The binder covered a patch of the minor capsid protein from the Terrabacteria group where the N-terminal loop and a short helix lay beside several strands. This surface mixed nonpolar side chains with histidines, glutamates and arginines. All structures and changes in binding described here were predicted by computation, and none was checked by experiment.

Target sequence: MMPIPRRLLRQACTVRVPRDSFYRGEYEEPVTIGRVCYEPASSIGGTANSGGSPHQEQNPVRGTLFIDPRASEGAFEVPAGSLVKVDGMETEAVVRECAAIMCGGRVHHWEVVLK

Starting binder: SLQSEVKKRMKEFMEILKRNGGPTEEALKKAEEVLKYMEENVTGSKSKQLHSLLRIQRMLVREIKKELAQ

In silico complex, binder last:
Amino acid sequence: MMPIPRRLLRQACTVRVPRDSFYRGEYEEPVTIGRVCYEPASSIGGTANSGGSPHQEQNPVRGTLFIDPRASEGAFEVPAGSLVKVDGMETEAVVRECAAIMCGGRVHHWEVVLK
Amino acid sequence: SLQSEVKKRMKEFMEILKRNGGPTEEALKKAEEVLKYMEENVTGSKSKQLHSLLRIQRMLVREIKKELAQ
Repeated sequence: MMPIPRRLLRQACTVRVPRDSFYRGEYEEPVTIGRVCYEPASSIGGTANSGGSPHQEQNPVRGTLFIDPRASEGAFEVPAGSLVKVDGMETEAVVRECAAIMCGGRVHHWEVVLK
Repeated sequence: SLQSEVKKRMKEFMEILKRNGGPTEEALKKAEEVLKYMEENVTGSKSKQLHSLLRIQRMLVREIKKELAQ
């Protein structure tokens, strides 16, 4: 599987990982991941109407953040529930999941689904 | 296999991009042809790797269009 082309890895983001706290939603200090790529949610995903009814609109995915463990500076597997702000976003997004795309028994890259 | 055909087409596109020294109308046309092939053949697949490649190709087409518009 070819590496993510470097022409796509032009953005940076900040990540706030949840603290292990039973009583409050506290977060660790923000950290930066450099050389990432953010794909906003596609209009193609909405073209066919989700089930043919407007009332079935769900809390939409805002987009997907691509992180390469070798190319992205400060890369790590971002836990679900973390807060992420990619360059150009107005507000922080919540990590729904961090999907590992595997190649040859190792992580090729992460696709971080943001909501 | 679908995976090898997708990889072949993406490699052909990357060679055009390299040969041209950057984004050109030729490279964009090829990138869009590869994307169309993938939209037609990958969306029905259960392979996470293939869907990831499709997302990457979508981003490439978008980036090339943006670069050519400058």

The binder's first helix lay against target Met2 and Arg7, while its third helix reached from the target's strands to Leu8 and Arg10. Every swap was made in the binder, and each variant was compared with the template, the best design up to that point.

## Variant 1: M14W and S52I

Binder Met14 had rested on target Met2, while Ser52 had touched target Ile101 and hydrogen-bonded to His109 and Glu111. Together, M14W and S52I were predicted to diminish binding greatly. Trp14 spread over target Met2, Pro5 and Arg7, and Ile52 met Met1, Ile101, Cys103 and His108. Losing the serine's hydrogen bonds may have outweighed the added packing, although the tryptophan could also have contributed.

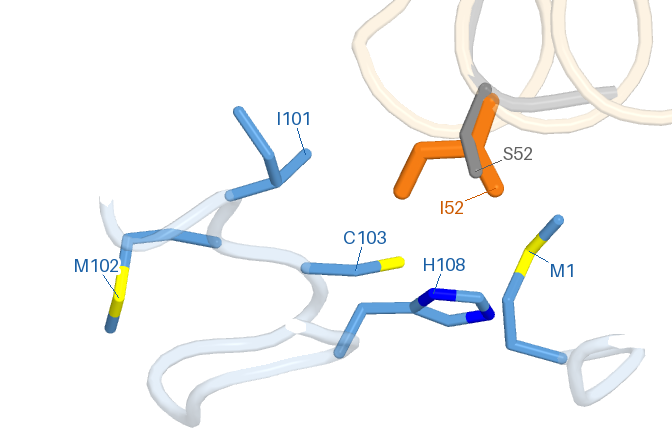
S52I near target Met1, Ile101, Met102, Cys103 and His108, with the old binder laid onto the new pose (old side chain gray, new orange, target residues blue). Throughout, dashed lines are the polar contacts of just the one model drawn; the text follows the consensus of the predictions, so the two can differ.

## Variant 2: K11S and Q49Y

Binder Lys11 had made no lasting contact, and Gln49 had hydrogen-bonded to the backbone of target Met102. The variant carrying K11S and Q49Y was predicted to boost binding and became the template. Tyr49 lay against target Ile101, Cys103 and His108, whereas Ser11 only grazed Met2. The ring probably covered this largely nonpolar patch better than an amide, but neither swap was tested alone.

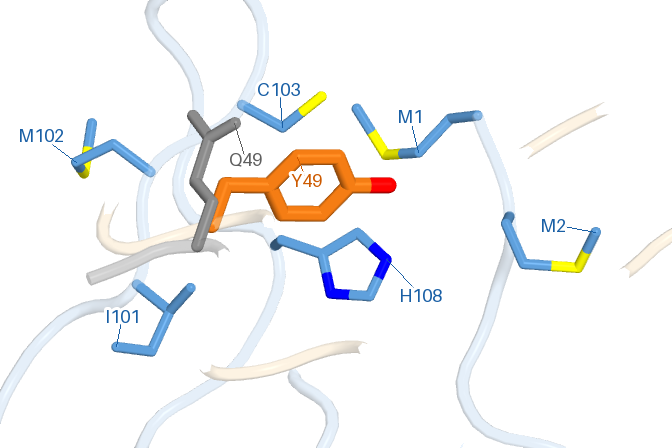
Q49Y with target Met1, Met2, Ile101, Met102, Cys103 and His108.

## Variant 3: L17D and L60W

These swaps replaced binder Leu17, which had leaned on target Arg7, and Leu60, which had contacted Pro5 and Leu8. Binding was predicted to diminish sharply. Asp17 formed a salt bridge with target Arg7, and Trp60 kept Pro5 but lost Leu8. The new ion pair apparently could not offset the cost of desolvating a carboxylate, fitting a bulky indole, or both.

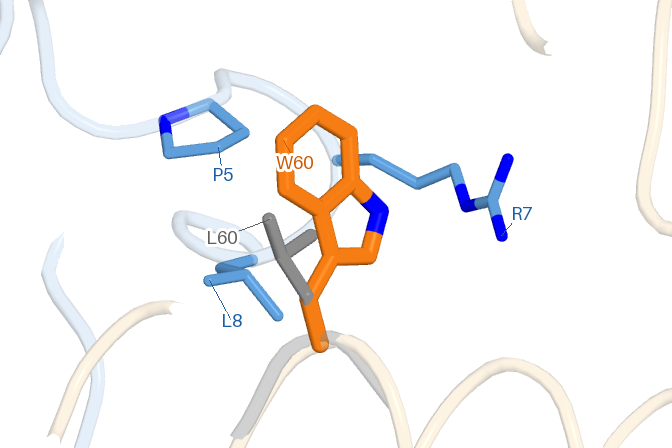
L60W beside target Pro5, Arg7 and Leu8.

## Variant 4: M14Q and R62K

In the template, Met14 touched target Pro5 and Arg62 paired with target Glu39. Introducing M14Q and R62K left predicted binding about the same, and the template was kept. Lys62 preserved the salt bridge, while Gln14 only brushed target Met2 and Pro5, suggesting that close packing at position 14 was dispensable.

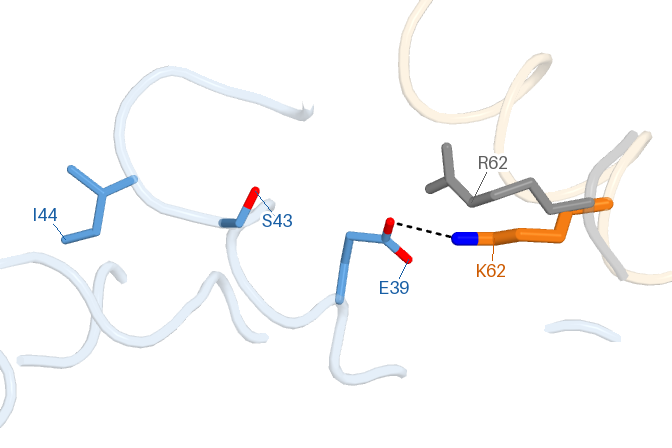
R62K with target Glu39, Ser43 and Ile44.

## Variant 5: M14F and E67M

Binder Met14, next to target Pro5, was exchanged along with Glu67, the salt-bridge partner of target Arg7. The pair was predicted to diminish binding. Phe14 contacted target Met2 and Pro5, but Met67 made only glancing contact with Arg7 and Arg10. The missing charge pair was a plausible cause, though an effect of the phenyl ring could not be excluded.

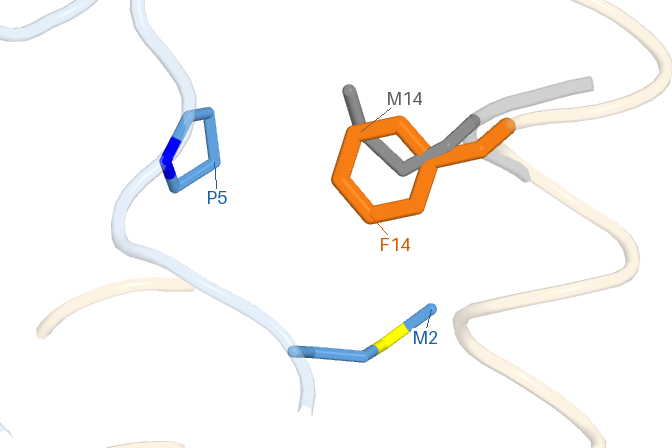
M14F beside target Met2 and Pro5.

## Variant 6: S52R and R62N

Binder Ser52 had hydrogen-bonded to target His109 and Glu111, and Arg62 had paired with Glu39. S52R with R62N was predicted to diminish binding severely. The binder could not be placed reliably, so its new contacts were unknown. Arginine may have been too long for the space the serine had occupied.

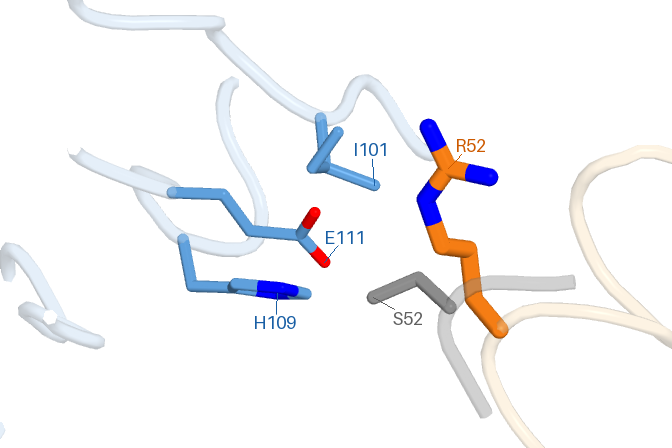
S52R with target Ile101, His109 and Glu111.

## Variant 7: M10I

Binder Met10 had lain against target Met2. M10I was predicted to make little difference to binding and was not retained. Ile10 kept that contact, and binder Lys7 also settled against Met2. A branched nonpolar side chain seemed an adequate substitute here.

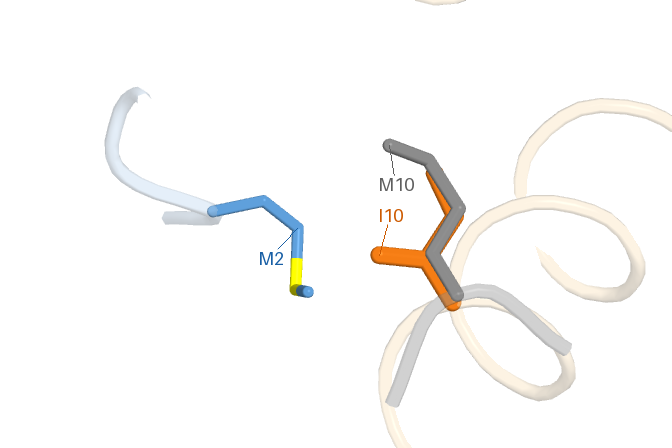
M10I beside target Met2.

## Variant 8: S52K

This swap changed only binder Ser52, the neighbor of target Ile101 and hydrogen-bond partner of His109 and Glu111. It was predicted to diminish binding greatly, and no dependable arrangement of the complex emerged. Although lysine could in principle have paired with Glu111, the site appeared to need a small hydroxyl-bearing residue more than an opposite charge.

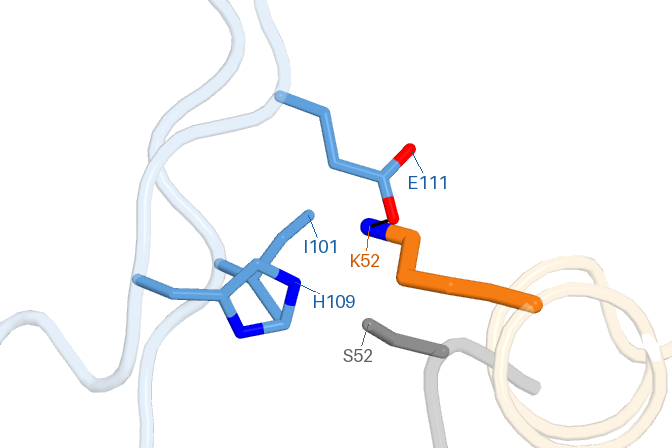
S52K with target Ile101, His109 and Glu111.

## Variant 9: Y49I

Binder Tyr49 had covered target Ile101, Cys103 and His108. Y49I was predicted to boost binding, and this variant became the template. Ile49 touched the same residues, so the benefit may have come from the fit of a compact aliphatic group. Elsewhere, binder Gln3 and Leu53 reached target Met1 and binder Arg55 paired with Glu39, while Ile56 lost contact with target Pro5.

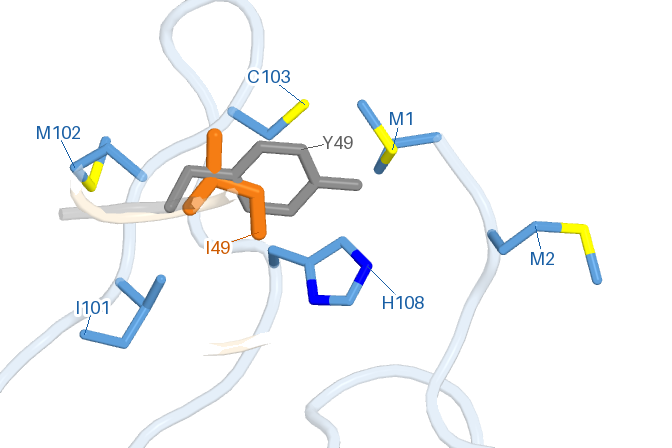
Y49I with target Met1, Met2, Ile101, Met102, Cys103 and His108.

## Variant 10: S52Y and I56S

Binder Ser52 had sat among target Ile101, His109 and Glu111, and Ile56, a helical turn away, had touched target Ile4. With S52Y and I56S, binding was predicted to diminish steeply. The modelled placement was too uncertain to assign contacts. Tyrosine probably held its hydroxyl too far out to mimic serine, and shrinking position 56 may have removed useful packing.

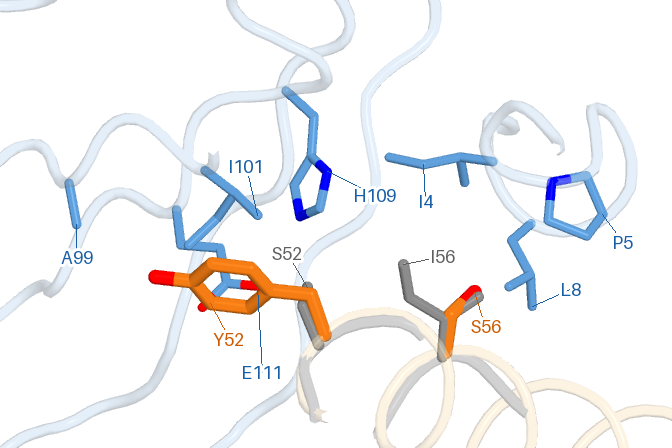
S52Y and I56S laid onto the earlier design's pose, with target Ile4, Pro5, Leu8, Ala99, Ile101, His109 and Glu111.

## Variant 11: K7E and F13A

Binder Lys7 had only skimmed target Met1 and Met2, and Phe13 had lacked a stable target contact. K7E and F13A were predicted to boost binding, and both entered the template. Glu7 nestled against both methionines and hydrogen-bonded to the Met2 backbone, while Ala13 stayed off the interface. Nearby packing shifted, with binder Leu17 and Leu60 meeting target Arg7 and Ile56 regaining Pro5. Glu7 may have secured the target's N-terminal loop, but an indirect effect of the smaller Ala13 was also possible.

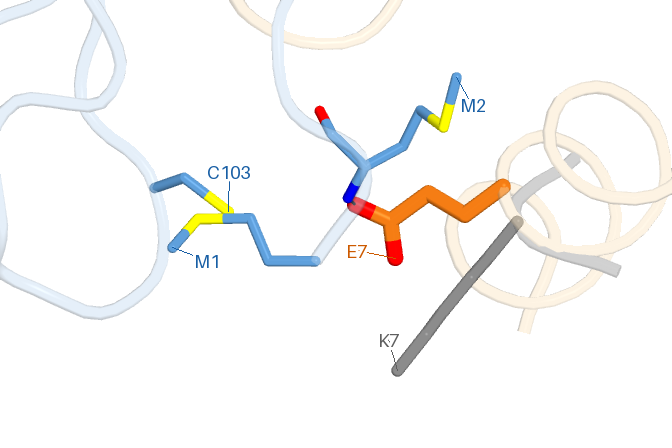
K7E beside target Met1, Met2 and Cys103.

## Variant 12: M10V and R62Y

Binder Met10 had contacted target Met2, and Arg62 had bridged to Glu39. Swapping both was predicted to diminish binding. Val10 still touched Met2, Tyr62 found no lasting partner, and binder Glu7 lost its backbone hydrogen bond. Either a looser hold on the target's N-terminal loop or a poorly suited ring at position 62 could have been responsible.

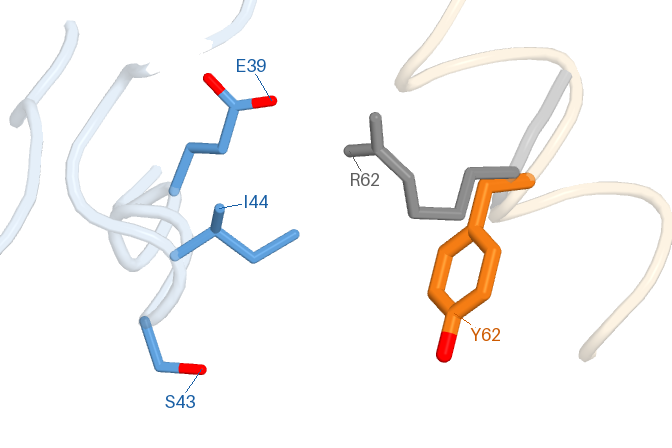
R62Y with target Glu39, Ser43 and Ile44.

## Variant 13: R62K

Binder Arg62, the partner of target Glu39, was this time replaced alone. Predicted binding held about level, and the template stood. Lys62 made no persistent target contact, which suggested that this salt bridge contributed little and that its loss alone did not explain the preceding variant.

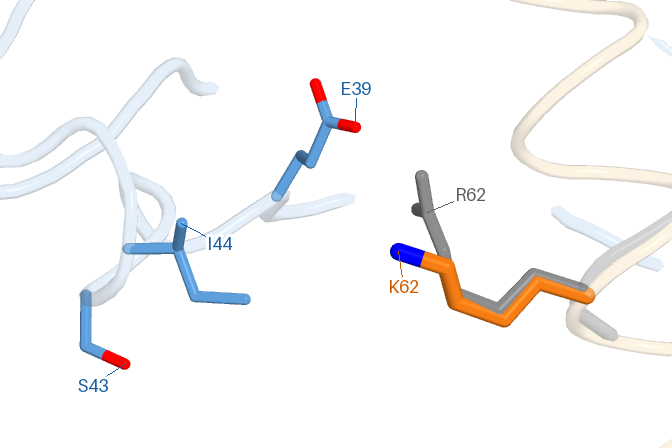
R62K near target Glu39, Ser43 and Ile44.

## Variant 14: G22Q

Gly22, in a binder loop, had lightly touched target Arg7. G22Q was predicted to leave binding essentially unchanged and was not carried forward. Gln22 did not engage the target, as might be expected at the rim of the interface.

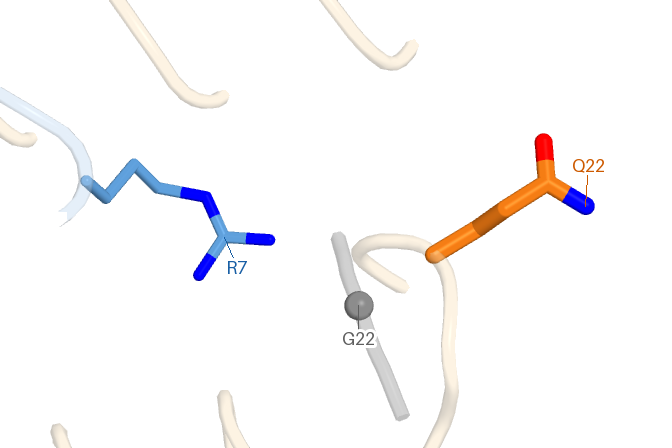
G22Q near target Arg7.

## Variant 15: S11A and E63Q

Binder Ser11 had grazed target Met2, and Glu63 had rested on Leu8. These swaps were predicted neither to boost nor to diminish binding appreciably, so the template remained. Ala11 and Gln63 reproduced the old contacts, implying that neither the hydroxyl nor the charge was essential.

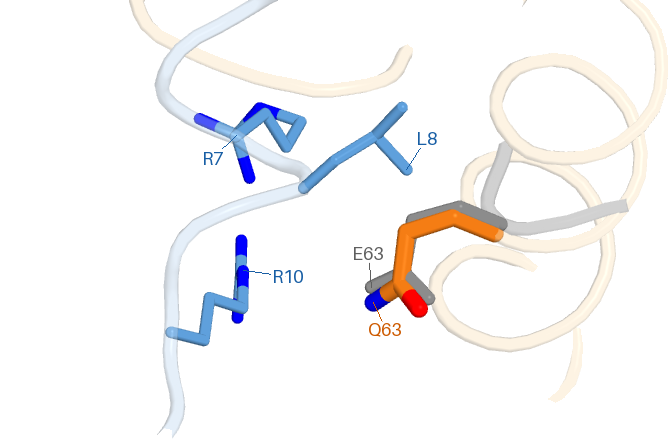
E63Q with target Arg7, Leu8 and Arg10.

## Variant 16: L53K and I56M

Binder Leu53 had made faint contact with target Met2 and His108, and Ile56 had lain on Pro5. The combination of L53K and I56M was predicted to diminish binding greatly. Lys53 met target Met1 and Met56 met Ile4, while binder Glu7 lost both its packing and its hydrogen bond. One or both longer side chains may have disturbed the fit of the target's N-terminal loop.

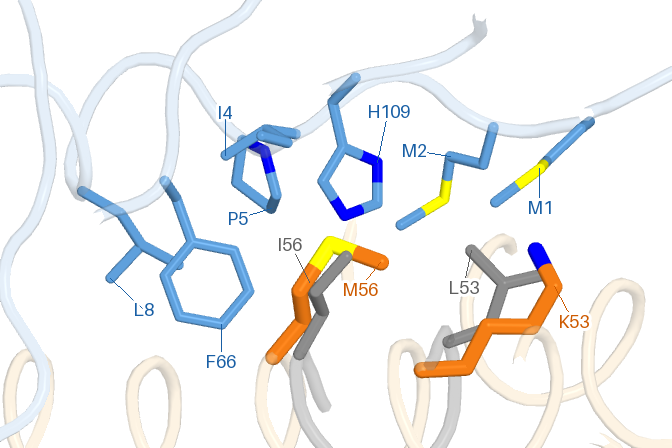
I56M and L53K with target Met1, Met2, Ile4, Pro5, Leu8, Phe66 and His109.

## The resulting interface

Variant 11 was the best design overall. It differed from the start by K7E, K11S, F13A and Q49I, which together were predicted to boost binding greatly.

Final binder: SLQSEVEKRMSEAMEILKRNGGPTEEALKKAEEVLKYMEENVTGSKSKILHSLLRIQRMLVREIKKELAQ

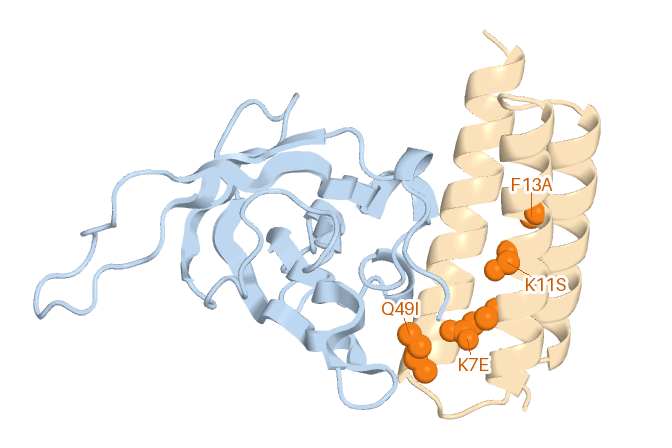
The final complex, with the target pale blue, the binder pale orange and side chains that differ from the start as orange spheres.

The predictions favored a third helix with serine at position 52, hydrogen-bonded to target His109 and Glu111, and a compact nonpolar residue at 49 against Ile101, Cys103 and His108. Binder Ile56, Met59 and Leu60 formed a nonpolar strip over target Pro5, Leu8 and Phe66. Beside it, binder Arg55 paired with target Glu39 and Glu111, and Glu67 with target Arg7, although positions 55 and 59 were never varied. On the first helix, the favored design set Glu7 against the backbone of target Met2 and kept nonpolar residues at 10 and 17.

Binder positions 11, 14, 22, 62 and 63 tolerated some swaps with little predicted effect. The clearest thing to avoid was a larger residue at 52. With less certainty, because the swaps came in pairs, the predictions also disfavored charge at 17 or 53, aromatic bulk at 14, 60 or 62, and replacing Ile56 or Glu67.